# Refining a minibinder against a homing endonuclease

The target is a homing endonuclease from Caudoviricetes, possibly a single domain of it.

Target sequence: MLTQAELKHILDYNPETGIFTWKNPHKQGRAKPGKPAGTIKLCGSVGSKRPYHYIHFGRKWYRSHRLAWLYMTGSWPEKEIDHINNNTLDNRFVNLREADHQQNGYNKKLQANNTSGVKGVYWDKSRCKWMARLNINGRMVNLGLFANIEDAVKKIMEEREKNHGEFCNHG

Starting minibinder, 82 residues: MSEEIAKAIAEAIAKGKPMEAYEEEDGVTVLVVGADDPKNPPKLTFPKEPKAKETVTLPDGSEAELTSSYDKDSDTLSITVN

Predicted structure:
């Protein structure tokens, strides 16, 4: 399975533009250091096709938004990666979020506690920090800017617990 | 196909400028978002043909190859800048 270290050896990723460029491509040919990497593909069911960006290396096609997640976080996403603005060609890291899936109730509960803060946590491009925001009674409330994503997640979890009272679904 | 439009599309793909892409009856249309004239953004429709290519000169003087290919079996159109 491709690791973050292997990925960073092969490609450079610019989270501000969403663009991958070749660093050490595996094969001879058009993939040269410094050149843009990847291909736009439209696939799917007739009438519902969506465009996505893919990169081919090591005899495999990779979805660029999933590569961006591995590149920035060090781990493959456990869930699907959605594009926040619904533009599936916009692979800037701030535009990517992990989406929920149906899972076993217990495992989903534990994973939500570890990862659910991502949905209330956004990258603030101009400040290069993580913004924590929560919808409370129909209003979006800013909870702060954080250098570490873990701190933003913690703040989201704390504020959600306050809004649910002592009947919070922790146990 | 306008050479100026092909250059704009190739540059946007290579440099990460905002873009949209969608399927139409006769192919896939790609356009640059936020162009100077929002009523007439640079846009180009790639036909559902096995292969099509065009060499363009980018603003930095380098040459790039704008390529599309259509795979009938998977109904997939692929667009690449090399």
């Amino acid at each position: 399975m491709l690791t973050q270290a292997e990925l960073k050896h092969i490609l450079d990723y610019n989270p501000e533009t969403g663009i991958f460029t070749w660093k050490n491509p595996h094969k001879q040919g058009r993939a040269k250091p410094g050149k843009p990497a990847g291909t736009i593909k439209l696939c799917g069911s007739v009438g519902s096709k969506r465009p996505y960006h893919y990169i081919h290396f090591g005899r495999k096609w990779y979805r660029s938004h999933r590569l961006a997640w591995l590149y920035m976080t060090g781990s493959w996403p456990e869930k699907e990666i959605d594009h926040i603005n619904n533009n599936t060609l916009d692979n800037r890291f701030v535009n990517l979020r992990e989406a929920d899936h149906q899972q076993n109730g217990y495992n989903k509960k534990l994973q939500a506690n570890n990862t659910s803060g991502v949905k209330g946590v956004y990258w603030d491009k101009s400040r290069c920090k993580w913004m924590a925001r929560l919808n409370i009674n129909g209003r979006m409330v800013n909870l702060g800017l954080f250098a570490n994503i873990e701190d933003a997640v913690k703040k989201i979890m704390e504020e959600r617990e306050k809004n649910h009272g002592e009947f919070c679904n922790h146990g | 196909m306008s050479e100026e439009i092909a250059k704009a599309i190739a540059e946007a793909i290579a440099k990460g400028k905002p873009m949209e892409a969608y399927e139409e009856e006769d192919g896939v249309t790609v356009l640059v978002v936020g162009a100077d004239d929002p009523k007439n953004p640079p846009k180009l429709t790639f036909p559902k043909e096995p292969k099509a290519k065009e060499t363009v000169t980018l603003p930095d003087g380098s040459e790039a190859e704008l390529t599309s290919s259509y795979d009938k079996d998977s109904d997939t159109l692929s667009i690449t800048v090399n």

All structures and binding effects here are computed predictions, so experiments might show something different.

## The first strand and the binder's periphery

The first round mutates binder alanine 35 to glycine. Ala35 sits in a loop and makes no lasting contact with the target. The mutation leaves the binder's predicted hold on the target tighter than that of the starting design. Gly35 makes no lasting contact either, so the interface does not explain the gain, though glycine may let the loop adopt a more comfortable backbone shape. This design becomes the running best, and Gly35 is carried forward.

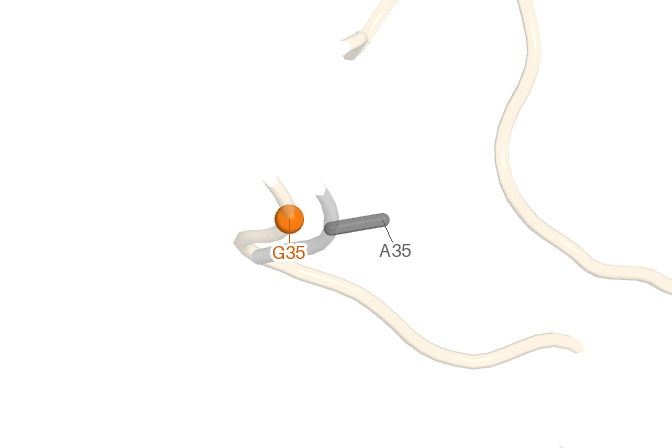
Alanine 35 to glycine, with no target residue near enough to draw; close-ups show the old side chain in gray, the new one in orange and any target residues in blue. Here and below, any dashes link polar atoms that lie close in one sampled model; a bond that most other predictions lack is treated as absent in the text.

The next round changes binder valine 33 to leucine, at another loop position with no steady partner on the target. Predicted binding after this mutation is much weaker, and the running best keeps Val33. Leu33 grazes target Asn87, and the binder shifts on the target. The longer, differently branched side chain may disturb how the loop sits while adding little in return.

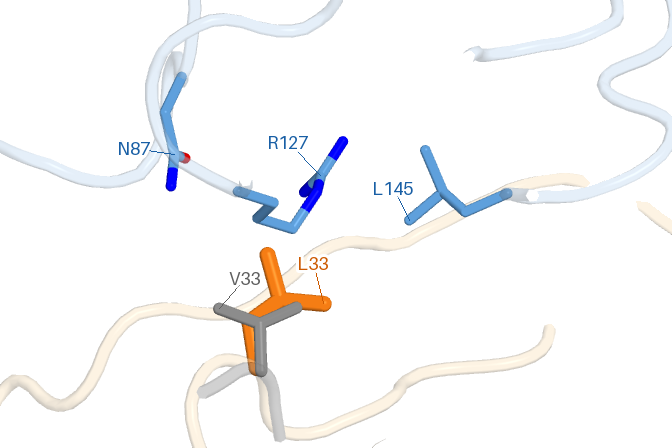
Valine 33 to leucine, with the old binder overlaid on the new pose, near target Asn87, Arg127 and Leu145.

In the binder's first strand, Glu20 lightly brushes target Asn87 and Leu89. Computed affinity following the mutation of glutamate 20 to aspartate turns out lower, so Glu20 stays. Asp20 still brushes Leu89 but trades Asn87 for target Pro51. Since the charge is the same, the shorter reach may be responsible, although such faint contacts are thin evidence.

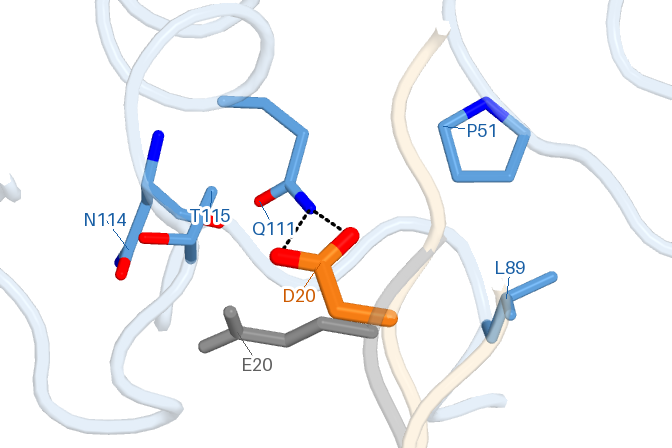
Glutamate 20 to aspartate, with the old binder overlaid on the new pose, near target Pro51, Leu89, Gln111, Asn114 and Thr115.

Binder alanine 52, in the fourth strand and without a steady target contact, is mutated to serine. This leaves the modelled hold looser than that of the running best, and the mutation is dropped. Ser52 finds no partner on the target, so the contacts offer no explanation. A polar hydroxyl may simply suit this part of the fold less well.

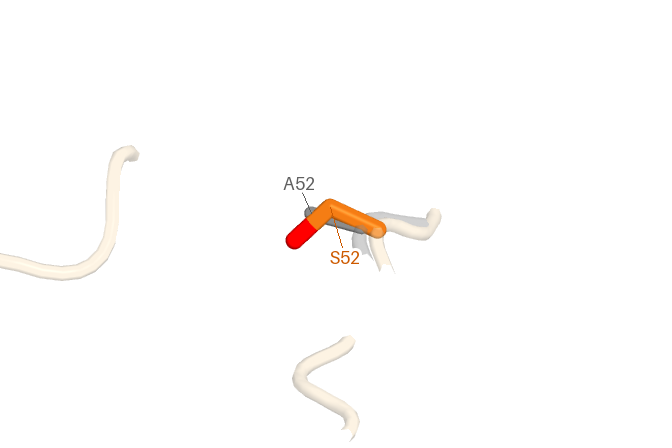
Alanine 52 to serine, with the old binder overlaid on the new pose and no target residue near enough to draw.

Binder Gly16 lies in a loop that skims target Thr17 and Ile19. Binding after the mutation of glycine 16 to valine is predicted to be much weaker, so Gly16 remains. The mutant cannot be placed on the target with confidence, which leaves its contacts unknown. The loop may need backbone angles that glycine adopts easily, or it may lack room for a branched side chain.

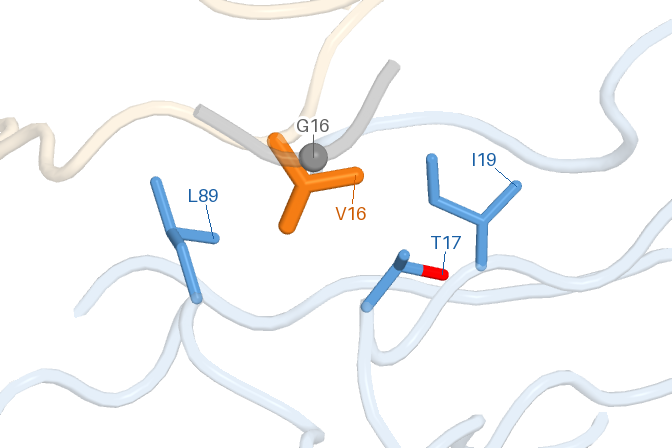
Glycine 16 to valine, shown with target Thr17, Ile19 and Leu89.

## Around target Leu42 and Lys49

This round mutates aspartate 75 to glutamate in the binder's sixth strand. Asp75 forms a salt bridge with target Lys49 and also hydrogen-bonds to it through its own backbone. Predicted affinity turns out far lower, and Asp75 is kept. No reliable bound arrangement emerges for Glu75. A plausible reading is that the extra methylene misplaces the carboxylate, so that negative charge alone is not enough.

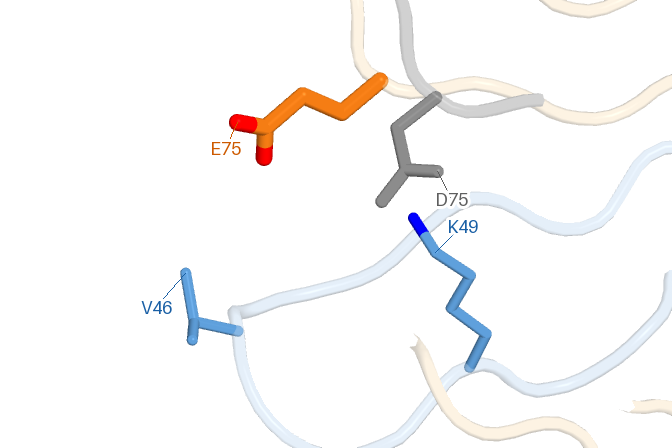
Aspartate 75 to glutamate, shown with target Val46 and Lys49.

Along the same strand, binder Leu77 pairs with target Leu42 through a hydrogen bond between their backbones. Mutating leucine 77 to arginine leaves the computed hold far looser, and the running best is unchanged.

Arg77 keeps the backbone bond, but the binder moves. The backbone of binder Glu63 now bonds to target Lys35, and binder Thr80 rests against target Thr39. Meanwhile, binder Ile13 and Glu23 lose their packing against target Ile40 and Lys49, respectively, and binder Lys48 moves away from the like charge of Lys49. A long, charged side chain probably fits poorly beside the paired strands and pushes the interface out of position.

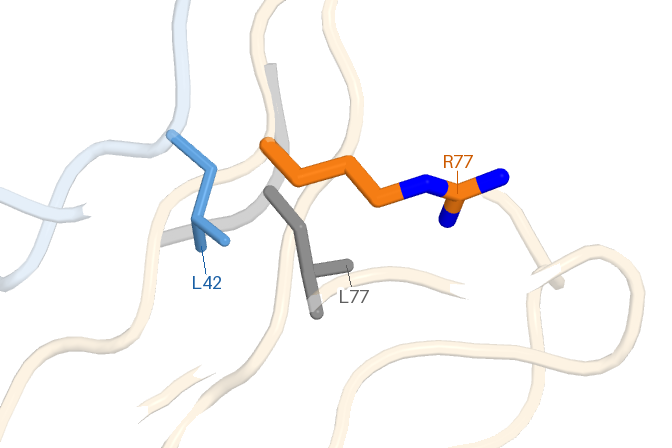
Leucine 77 to arginine, shown with target Leu42.

Binder Glu23, in the first strand, lies against target Lys49 and forms a salt bridge with it. Modelled binding after the mutation of glutamate 23 to aspartate is weaker, so the change is set aside.

Asp23 retains the salt bridge but not the packing, and the binder settles differently. Binder Ala21 leaves target Pro51 for Leu42 and pairs its backbone with that of Lys49. Binder Val28 moves from target Leu42 to Lys49, and binder Met19 loses its backbone hydrogen bond to target Asn87. The shorter acid seems to keep its partner at the cost of displacing the strand.

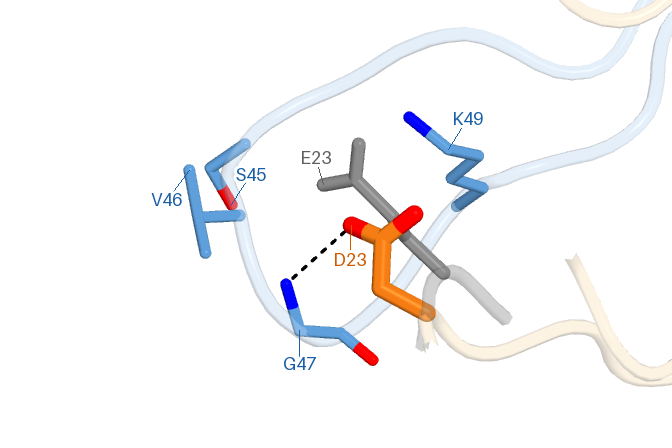
Glutamate 23 to aspartate, with the old binder overlaid on the new pose, near target Ser45, Val46, Gly47 and Lys49.

The next round mutates binder glutamate 23 to alanine, again starting from the side chain that both packs and pairs charges with target Lys49. Expected affinity turns out far lower, and Glu23 stays. Ala23 touches Lys49 but cannot form a salt bridge. The binder shifts, so that its Asp75 meets target Gly44 and bonds to the backbone of Ser45, while its Lys53 leaves target Arg30. Together, the two mutations suggest that position 23 needs both charge and reach.

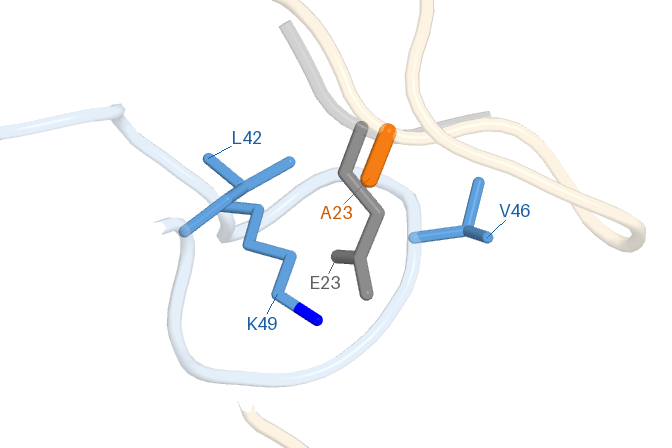
Glutamate 23 to alanine, with the old binder overlaid on the new pose, near target Leu42, Val46 and Lys49.

## The helix and the binder's sheet

In the binder's helix, Lys15 makes glancing contact with target Thr17 and Ile19. Mutating lysine 15 to arginine leaves the predicted hold much looser than that of the running best, which retains Lys15. Arg15 grazes only Ile19, and binder Lys53 again moves away from target Arg30. The bulkier guanidinium group may be hard to accommodate, but these small contact changes do not account for so large a loss.

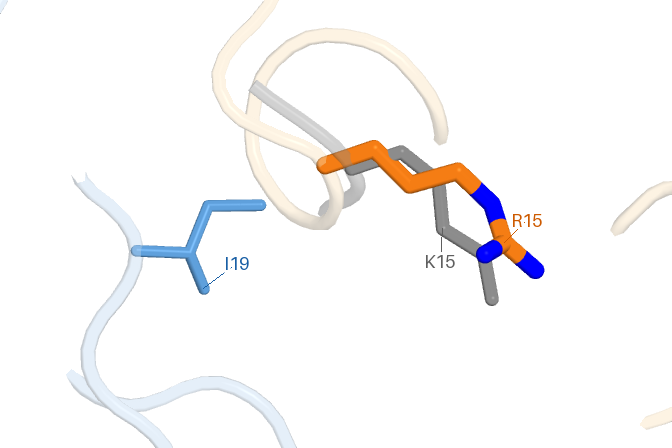
Lysine 15 to arginine, shown with target Ile19.

Binder Ser78, in the sixth strand, hydrogen-bonds to target Lys41. Computed binding after the mutation of serine 78 to threonine is much weaker, so serine is kept. The mutant has no trustworthy placement from which to read contacts. Threonine preserves the hydroxyl and usually suits strands, so its added methyl group is the likely problem, perhaps crowding the interface or turning the hydroxyl away.

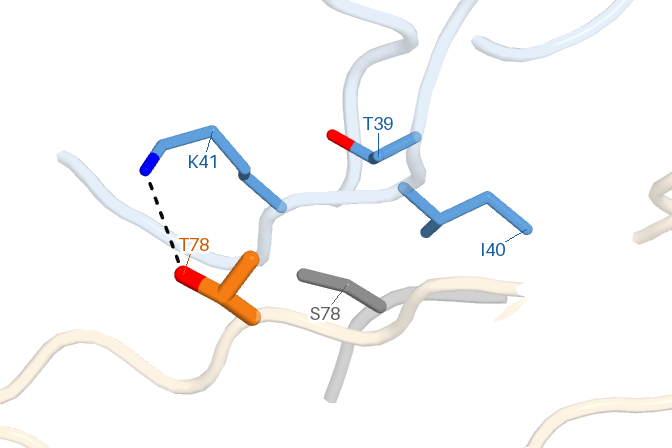
Serine 78 to threonine, shown with target Thr39, Ile40 and Lys41.

Back in the helix, binder isoleucine 13, which nestles against target Ile40, is mutated to proline. Modelled affinity turns out far lower, and Ile13 remains. The binder shifts, and Pro13 meets target Pro36 instead. There are probably two costs: the hydrophobic contact with Ile40 is gone, and proline lacks the backbone amide hydrogen that helps hold a helix together.

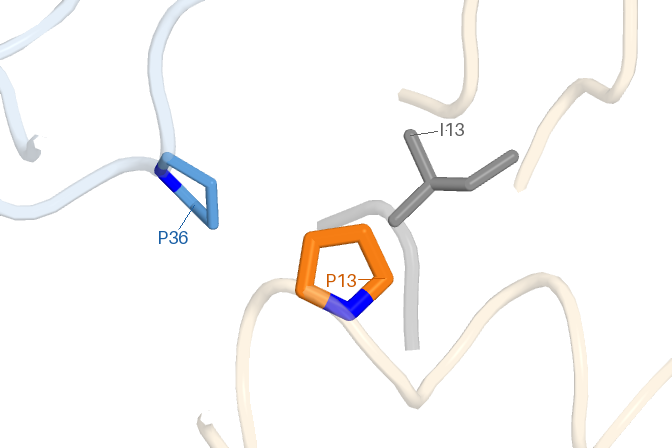
Isoleucine 13 to proline, with the old binder overlaid on the new pose, near target Pro36.

Binder Lys51 sits in the fourth strand with no persistent target contact. Mutating lysine 51 to methionine leaves the expected hold looser, and the running best keeps its lysine. Met51 does not engage the target either, so the contacts give no reason for the loss. Removing a charge may act indirectly, through the binder's own fold.

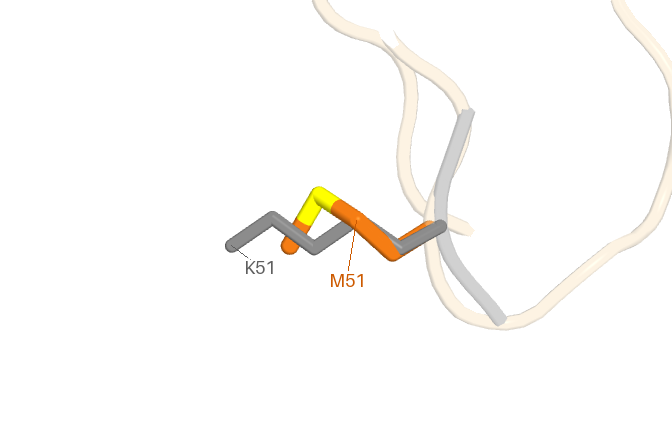
Lysine 51 to methionine, with the old binder overlaid on the new pose and no target residue near enough to draw.

The following round mutates alanine 14 to arginine in the binder's helix. In the running best, Ala14 lightly touches target Ile19 and Pro36. Predicted binding afterwards is much weaker, so Ala14 stays. Arg14 leans on Pro36 but brings its positive charge close to target Lys35, while binder Lys53 parts from target Arg30. Repulsion from Lys35, perhaps together with the added bulk, likely outweighs the closer packing.

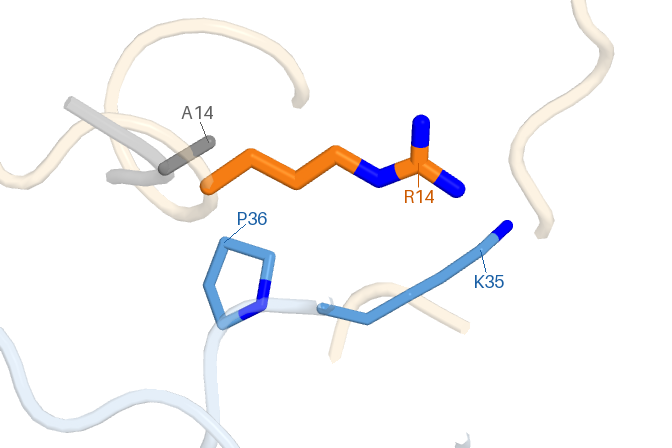
Alanine 14 to arginine, shown with target Lys35 and Pro36.

## The sixth strand and the patch at target Arg30

Binder leucine 77, whose backbone pairs with that of target Leu42, is now mutated to methionine. Computed affinity following this mutation turns out higher, and Met77 joins Gly35 in the running best. The backbone hydrogen bond persists and no new contact appears, so the cause is uncertain. Methionine is nonpolar like leucine but unbranched and more flexible, and it may settle more easily beside the paired strands without the charge that arginine brings.

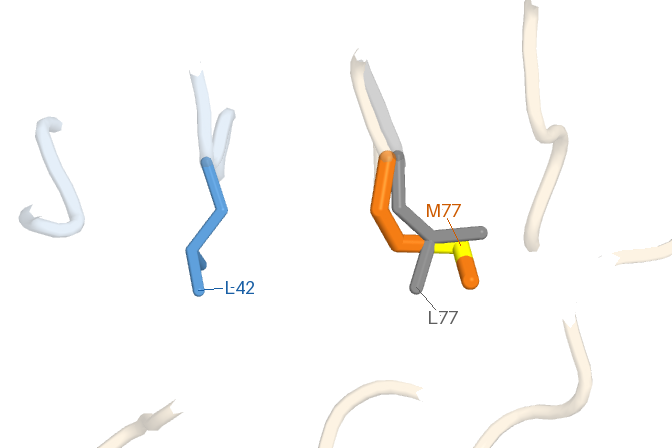
Leucine 77 to methionine, shown with target Leu42.

At the binder's C terminus, Asn82 rests against target Arg30. Mutating asparagine 82 to leucine leaves the predicted hold about as it is, and the running best keeps Asn82. Leu82 rests against Arg30 too, which suggests that this contact does not depend on asparagine's polar amide.

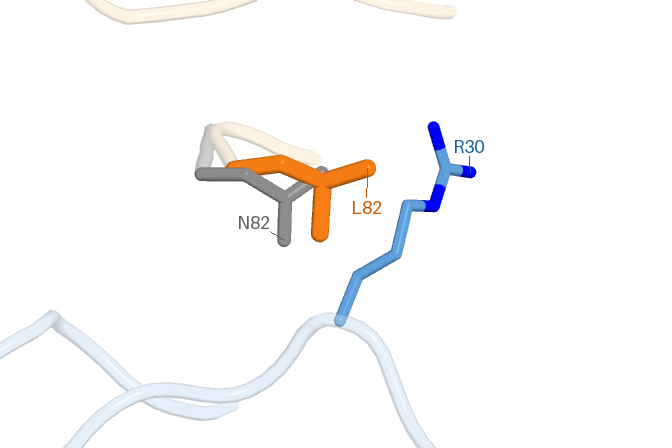
Asparagine 82 to leucine, shown with target Arg30.

Binder Glu65, in the fifth strand, forms a salt bridge with target Arg30. Modelled binding after the mutation of glutamate 65 to leucine is about the same, so Glu65 is retained. Leu65 lies against the arginine in place of the charge pair. Either this packing compensates, or the salt bridge contributes little to begin with, as is common for those exposed to water.

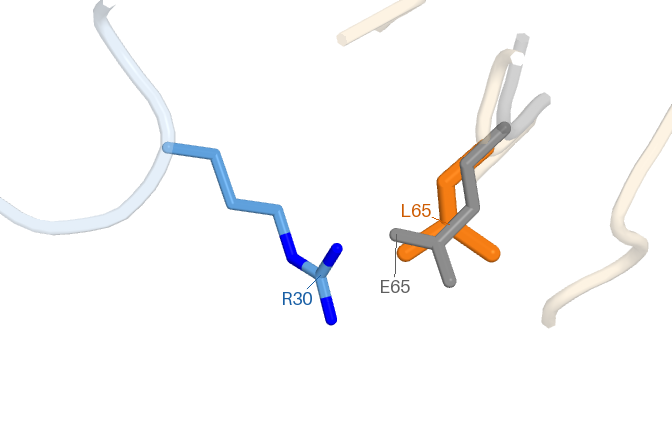
Glutamate 65 to leucine, shown with target Arg30.

## The interface as a whole

The best design overall carries two mutations, alanine 35 to glycine and leucine 77 to methionine. It is predicted to bind far better than the starting design, with a confidently modelled interface that keeps the same main contacts.

Final sequence: MSEEIAKAIAEAIAKGKPMEAYEEEDGVTVLVVGGDDPKNPPKLTFPKEPKAKETVTLPDGSEAELTSSYDKDSDTMSITVN

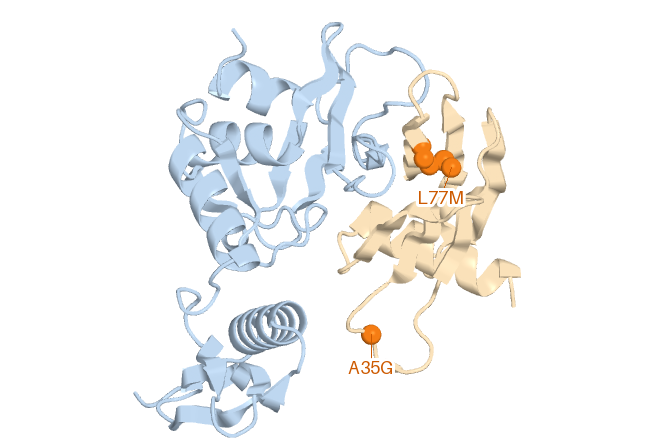
The whole final complex, with the target in pale blue, the binder in pale orange and the changed residues Gly35 and Met77 as orange spheres.

The predictions favor a binder that pairs a strand with the target's own. Binder Met77 and Ile79 make backbone hydrogen bonds with target Leu42 and Ile40, supported by binder Ser78 and Thr80 bonding to target Lys41 and Thr39. Of the residues tried, flexible, nonpolar methionine does best at position 77, and small serine at position 78.

Target Lys49 appears to want two acids of particular lengths, glutamate at binder position 23 and aspartate at 75. Nonpolar packing surrounds these anchors, with binder Ile13 on target Ile40 and a small Ala14 by target Pro36. Binder Ala21 and Val28 add contacts with target Pro51 and Leu42, though neither is tested by mutation. The patch at target Arg30 is more forgiving, accepting leucine at binder position 65 or 82 without gain.

The predictions also favor glycine at binder loop positions 16 and 35. They disfavor arginine at 14, 15 or 77, proline at 13 in the helix, and resizing the acids at 20, 23 or 75. Positions with no steady target contact deserve care as well, since the mutations tried at 33, 51 and 52 all weaken predicted binding.